# Designing a minibinder against a Flavobacteriaceae ester cyclase

The target is an ester cyclase from Flavobacteriaceae: MKLIGLLLTLFTMVMLSCKNNDQLQADGYSEQERLIVTNFGNFIEASWNEKNMDTLKSVSSENYIRNQNGIQVASNQSEMQALMNVYFMGFPDAKMTIDTIVVKDQQLFTRWTFNGTNTGVFGGTPATGKKISLSGCATTTFNTKGKMTQENVYYNELELLQQLGYTLVPPVLE

The starting binder: SSFFFVSVDVDVDVDDDDIIITFVVTARDDDGRIYQFAGALIIDKKNKKVTFKPIFPFPRRRR

The two are predicted to dock like this:
């Protein structure tokens, strides 16, 4: 009689302990969320700011997907590396800053600022010499190993173009 | 109409798994208009594949 009751009591205490540990981190990151935030920080500082492409391969999945303004621009790590190289050619002094970060489960929401000077070839025109400061937001999804699997990046492209010296012409009516 | 090849800016990344050749080509037509396009050759050494990927810094949907 007492052995089965003791086993059930022990099992219940273990289940309550596990639940209580999860609830103790209401204002903090879970262990998984901390891994995600750390890996994202390495992506920003090492890959973007230090241009270390080896770190891109360590913080992302091979089938990483990048969307910009709702359009897919990379379908794997290697295409993302090539895209980043184009930004580095156009803006050799590029600096990415994360202004706000919110993590929940396997996702980050960020507000970011990209700063650079257009001293290299970029965007279908010769270098303009213009300094840009472009803000936007993104969602980033991670797998259970803490690697990035997808980014959806949004920014005001008209603002970027105008900072680079593009102008709007009125539409042709008729 | 014809165009002139003006320049190529190239970056080459080599590691154990792949070679990535990122380039920007600049050309000029008879009227002096400048054209630039970016792209990459991605050489996957493990799977023995070569892929060309055009890169559009200002991506747009086609109408």
């Amino acid at each position: 009689m007492k052995l089965i009751g003791l086993l059930l009591t022990l099992f219940t205490m273990v289940m309550l302990s596990c639940k209580n540990n999860d609830q103790l981190q209401a204002d903090g990151y879970s262990e998984q969320e901390r891994l995600i935030v750390t890996n994202f920080g390495n992506f920003i500082e090492a890959s973007w700011n230090e241009k270390n492409m080896d770190t891109l391969k360590s913080v992302s999945s091979e089938n990483y997907i990048r969307n910009q303004n709702g359009i897919q621009v990379a379908s794997n790590q290697s295409e993302m590396q090539a895209l980043m190289n184009v930004y580095f050619m156009g803006f050799p002094d590029a600096k990415m800053t994360i202004d706000t970060i919110v993590v929940k489960d396997q996702q980050l929401f960020t507000r970011w600022t990209f700063n650079g000077t257009n001293t290299g070839v970029f965007g279908g025109t010769p270098a303009t010499g213009k300094k840009i400061s472009l803000s936007g937001c993104a969602t980033t999804t991670f797998n259970t190993k803490g690697k990035m699997t997808q980014e959806n990046v949004y920014y005001n492209e008209l603002e970027l173009l105008q900072q680079l010296g593009y102008t709007l012409v009125p539409p042709v009516l008729e | 109409s014809s165009f002139f090849f003006v320049s190529v800016d190239v970056d080459v990344d080599v590691d154990d798994d792949d070679i990535i050749i990122t380039f920007v080509v600049t050309a000029r037509d008879d009227d002096g208009r400048i054209y630039q396009f970016a792209g990459a050759l991605i050489i996957d050494k493990k799977n023995k594949k070569v892929t060309f990927k055009p890169i559009f810094p200002f991506p747009r949907r086609r109408r």

All structures and binding outcomes described here are computed, not measured.

## The binder's loop and the neighboring strand

The first candidate makes the substitution F58P in the starting binder, which is the initial template. Phe58, in the binder's C-terminal loop, rests against target residues Phe122, Gly123, Glu157, Leu160, Leu161 and Leu164. The change is computed to be unfavorable and is dropped. No reliable binding mode emerges, which suggests that this version of the loop depends on its large aromatic anchor.

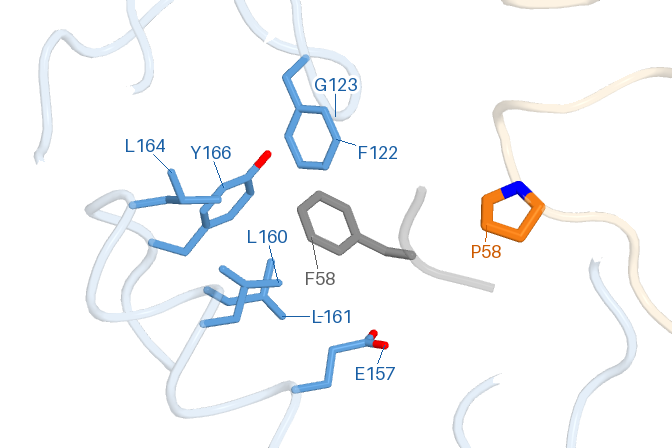
F58P laid onto the template's pose near target Phe122, Glu157, Leu160, Leu161 and Leu164, with the old side chain gray, the new one orange and target residues blue. Here and below, any dashes link polar atoms that lie close in one sampled model; only those that persist from model to model count as bonds in the text.

K53Q alters the binder's fourth strand, where Lys53 lies against target Glu79 and forms a salt bridge with it. The candidate underperforms in silico and is set aside. Its placement on the target is uncertain, but glutamine has no charge to offer the glutamate, so the missing ion pair is a likely cause.

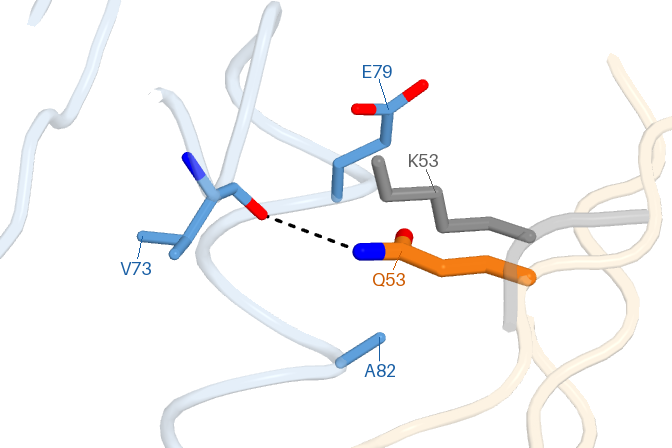
K53Q beside target Val73, Glu79 and Ala82.

Back in the loop, P59F replaces a proline that sits against target Ile71 and Val73. The result is a predicted loss, and Pro59 stays. The model cannot place this candidate convincingly. Phenylalanine may be too bulky here, or the loop may need the backbone restraint that proline supplies.

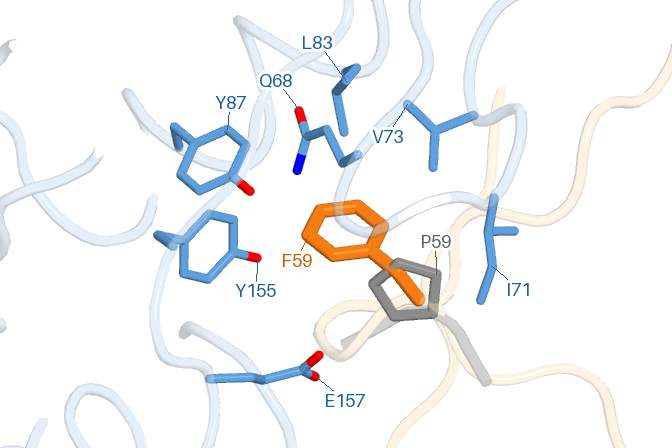
P59F among target Ile71, Val73, Leu83, Tyr87 and Tyr155.

## The face of the binder's sheet

D11G removes the side chain of Asp11, on the binder's first strand, which hydrogen-bonds to target Asn85. The calculation is essentially neutral, so the template is unchanged. Gly11 only grazes target Met89, while binder Asp13 gains contact with target Gln81. The hydrogen bond appears dispensable, perhaps because the binder's Asp13 and Thr22 also engage Asn85.

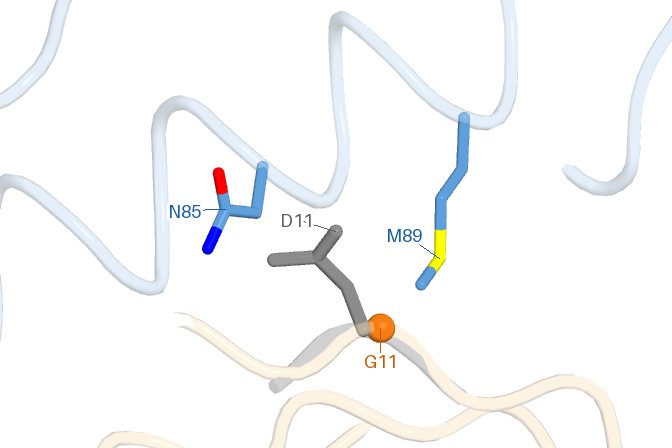
D11G near target Asn85 and Met89.

The next candidate combines D11A, A38M and I55T. In the template, Asp11 bonds to target Asn85, Ala38 brushes target Val86, and Ile55 covers Ala82, Leu83 and Val86 on a target helix. The combination is disfavored by the calculation and discarded. No dependable complex is predicted. Placing a small, polar threonine over that nonpolar patch is a plausible cost, although the three effects cannot be separated.

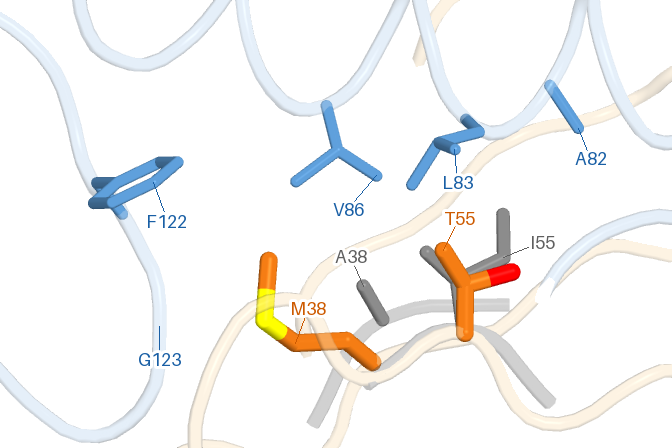
I55T and A38M with target Ala82, Leu83, Val86, Phe122 and Gly123.

Q36Y changes the binder's third strand, where Gln36 meets Val121, Gly124 and Thr125 of a target loop and hydrogen-bonds to the Thr125 backbone. The predicted gain is large, and this candidate becomes the template. Tyr36 keeps those neighbors, takes over contact with target Pro126 from binder Ile34, and makes a backbone-to-backbone hydrogen bond with Gly124. Binder Asp11 and Val24 also gain contact with target Met89. A flat aromatic ring probably fits the loop's proline and exposed backbone better than a flexible glutamine does.

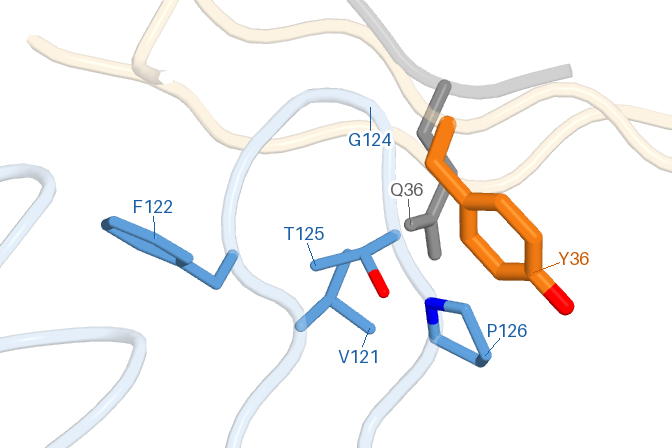
Q36Y with target Val121, Phe122, Gly124, Thr125 and Pro126.

D9L, I20F and V24E enter together. Binder Asp9 lightly touches target Met89, Ile20 contacts target Ser78, Gln81 and Ala82, and Val24 contacts target Val86, Met89 and Val121. By the model, this candidate is far less likely to bind, and it is not kept. It has no well-defined position on the target. A charge in the nonpolar surroundings of Val24 could be costly, as could crowding at position 20, but neither is tested alone.

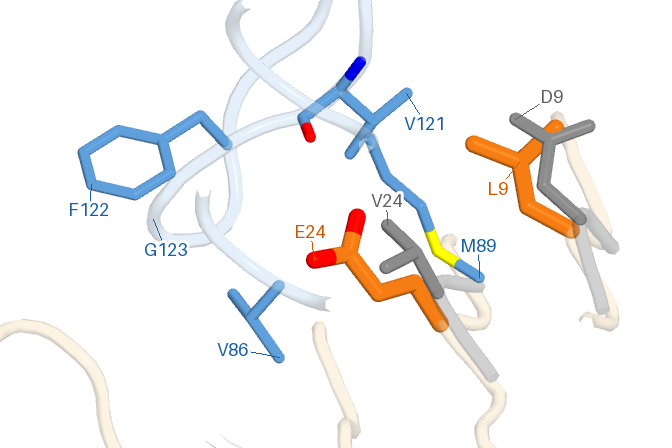
V24E and D9L with target Val86, Met89, Val121, Phe122 and Gly123.

## The loop and sheet together

F56P affects a binder loop residue that has no consistent contact with the target. The substitution is computed to be strongly unfavorable, so Phe56 remains. The predicted complex is unreliable, and direct contacts do not explain the result. Proline may force a backbone shape that displaces the neighboring loop residues.

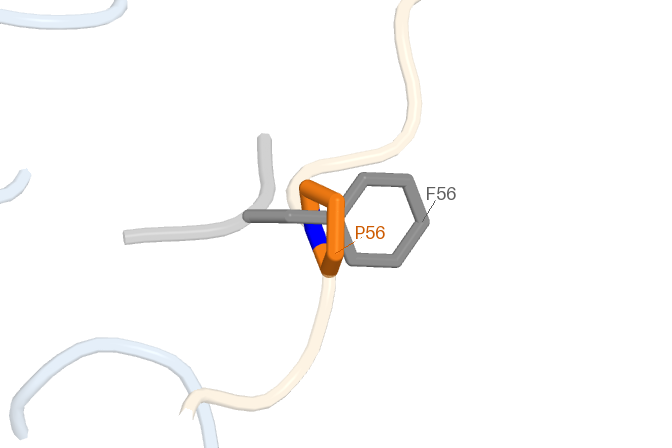
F56P, with no target residue close enough to be drawn.

Another candidate joins Y36W, I55V and R61Q. Binder Tyr36 lies along target Val121 and Gly124 to Pro126, Ile55 covers target Ala82, Leu83 and Val86, and Arg61 leans on target Ile71. The set underperforms by a wide margin in silico and is dropped. Without a trustworthy structure, the cause remains open: tryptophan may overfill its site, valine may cover too little of the helix, or glutamine may miss Ile71.

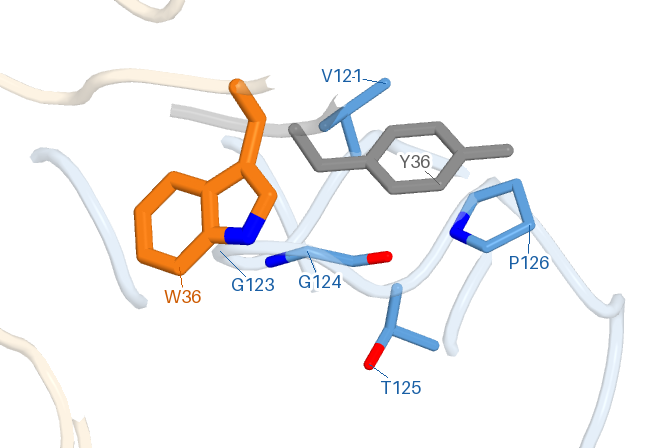
Y36W beside target Val121, Gly123, Gly124, Thr125 and Pro126.

T22S, Y36Q and P57F follow as a group. Binder Thr22 hydrogen-bonds to target Asn85 and touches Met89, Tyr36 holds the target loop, and Pro57 meets target Phe122 and Gly123. A large predicted loss leaves the template as it is. The model finds no convincing arrangement for the complex. Undoing Q36Y probably contributes, since that substitution is strongly favored alone, but the roles of the other two cannot be read from this result.

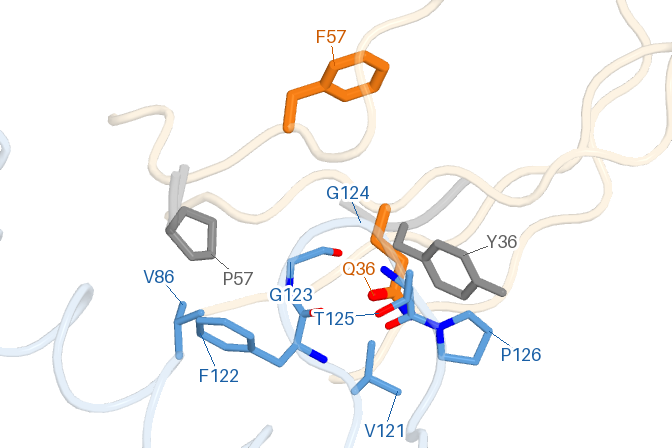
Y36Q and P57F with target Val86 and the loop from Val121 to Pro126.

D11I, D18E and F58P span both sheet and loop. Binder Asp11 contacts target Asn85 and Met89, while Asp18 forms a salt bridge with target Lys57 and a hydrogen bond with Ser78. Binder Phe58 touches target Phe122, Thr125, Glu157, Leu160, Leu161 and Leu164. This candidate outperforms the template in silico, and all three substitutions are carried forward.

Ile11 lies against Asn85 and Met89, and Glu18 preserves both polar interactions. Pro58 has no lasting target contact. Binder Pro57 loses its partners and Tyr36 its backbone hydrogen bond, while Phe56 reaches target Gly123. Better nonpolar packing at position 11 or longer reach at position 18 may offset the missing ring, but neither is isolated. F58P, disfavored alone in the starting binder, is evidently tolerated in this setting.

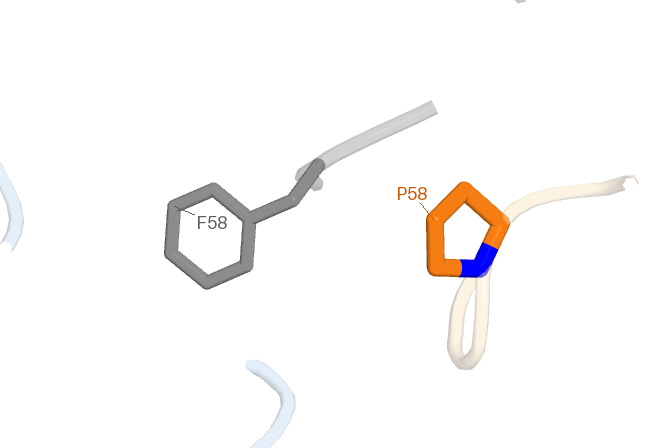
F58P, with the old binder laid onto the new pose and no target residue close enough to be drawn.

P57F is now tried alone, in a template where Pro57 makes no steady contact with the target. It is favored by the calculation and joins the template. Phe57 meets target Phe122, Pro58 gains target Glu157 and Leu161, and Pro59 gains target Ile71. Binder Val24 and Phe56 lose target Met89 and Gly123, respectively. The ring seems to give the loop an aromatic anchor again, one position earlier, helping to seat both prolines.

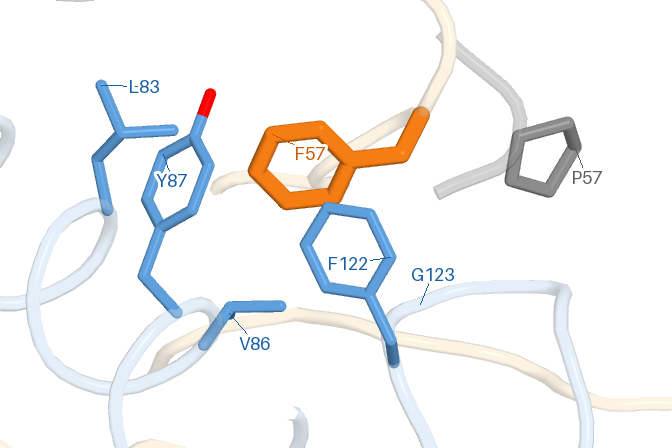
P57F near target Leu83, Val86, Tyr87, Phe122 and Gly123, with the old binder laid onto the new pose.

F57D exchanges that ring, which touches target Phe122, for a short acidic side chain. The model rates the candidate less likely to bind, and Phe57 is retained. Asp57 finds no steady partner, Pro58 loses target Leu161, and Pro59 leaves target Ile71 and Val73, although Tyr36 and Ile55 pick up target Thr125 and Leu83. A carboxylate is probably a poor match for this largely nonpolar surface.

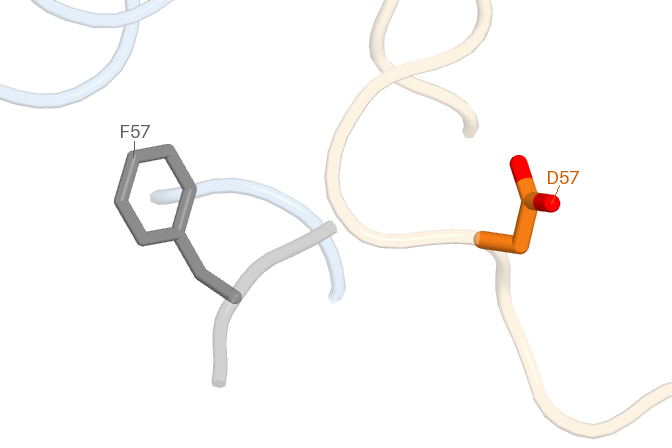
F57D, with the old binder laid onto the new pose and no target residue near enough to show.

## The rim of the interface

D9E lengthens a first-strand side chain of the binder that only skims target Met89 and Val121. There is no appreciable predicted change, and the template keeps Asp9. Glu9 still just brushes Met89. Binder Tyr36 and Ile55 gain target Thr125 and Leu83, while Thr22 loses Met89. Position 9 appears too peripheral for the length of its acid to matter.

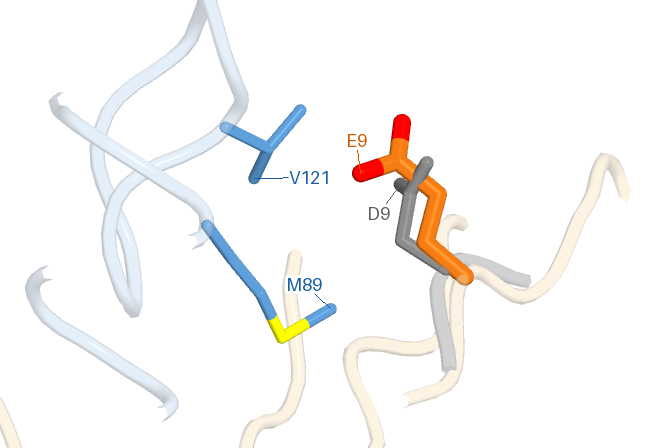
D9E near target Met89 and Val121.

R60F replaces a binder loop arginine that makes glancing contact with target Ile71. The substitution is computed to be unfavorable and is not adopted. Phe60 settles against target Gly123 and Gly124, but Pro59 loses target Ile71 and Val73, and Tyr36 trades target Pro126 for Gly123. Binder Asp15 also approaches the like-charged target Asp54. The new ring may win its contacts by pulling the binder away from more useful ones.

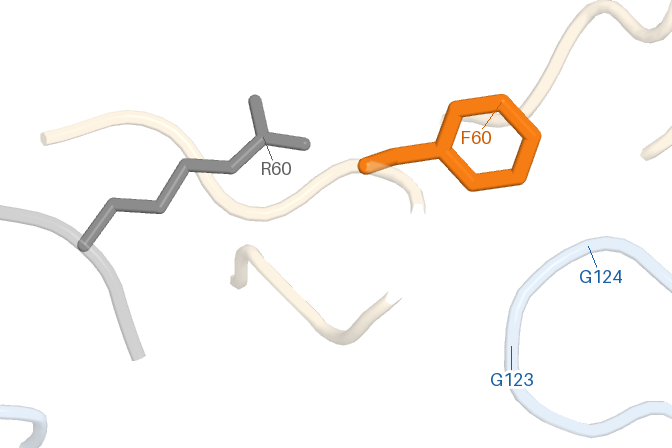
R60F beside target Gly123 and Gly124, with the old binder laid onto the new pose.

E18S shortens Glu18, on the binder's second strand, which pairs with target Lys57 and hydrogen-bonds to target Ser78. The outcome is a predicted loss, so Glu18 stays. Ser18 scarcely reaches Lys57, and both polar interactions disappear. Binder Ile20 gains target Ala82, and Arg61 bonds to the backbone of target Gly70, but these apparently do not compensate.

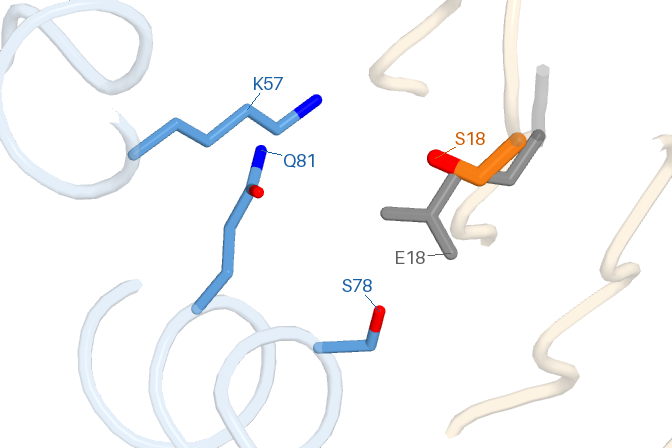
E18S with target Lys57, Ser78 and Gln81.

## What the target surface wants

The best design overall carries D11I, D18E, Q36Y, P57F and F58P, and by the model it is far more likely to bind than the starting binder.

Its sequence: SSFFFVSVDVIVDVDDDEIIITFVVTARDDDGRIYYFAGALIIDKKNKKVTFKPIFFPPRRRR

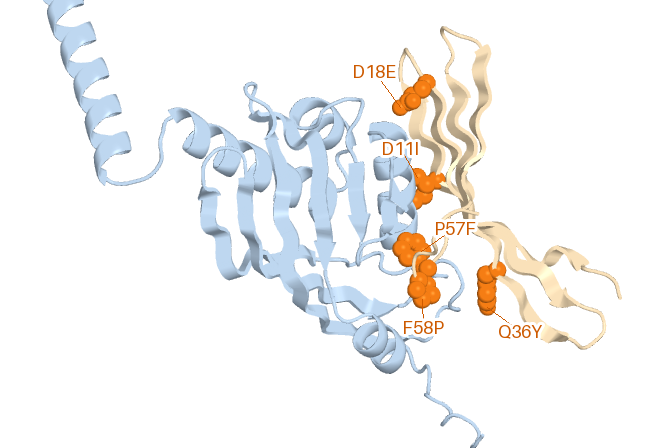
The whole final complex, with the target pale blue, the binder pale orange and the side chains that differ from the start as orange spheres.

The predictions favor aromatic side chains against the target loop: tyrosine at binder position 36 for Val121, Gly124 and Pro126, and phenylalanine at 57 for Phe122 once position 58 is proline. They also favor complementary charges, with Lys53 opposite target Glu79 and an acid at 18 opposite target Lys57, and a compact Pro59 against target Ile71 and Val73. Nonpolar Ile11, Ile20, Val24 and Ile55 line the modelled interface, although the evidence for them comes from combined substitutions.

The calculations disfavor neutralizing either of those charge pairs, placing aspartate at 57 or proline at 56, and putting phenylalanine at 59 or 60. They also disfavor replacing the starting loop's aromatic anchor with proline when nothing else changes, so substitutions in this loop are best judged in the context of the whole binder.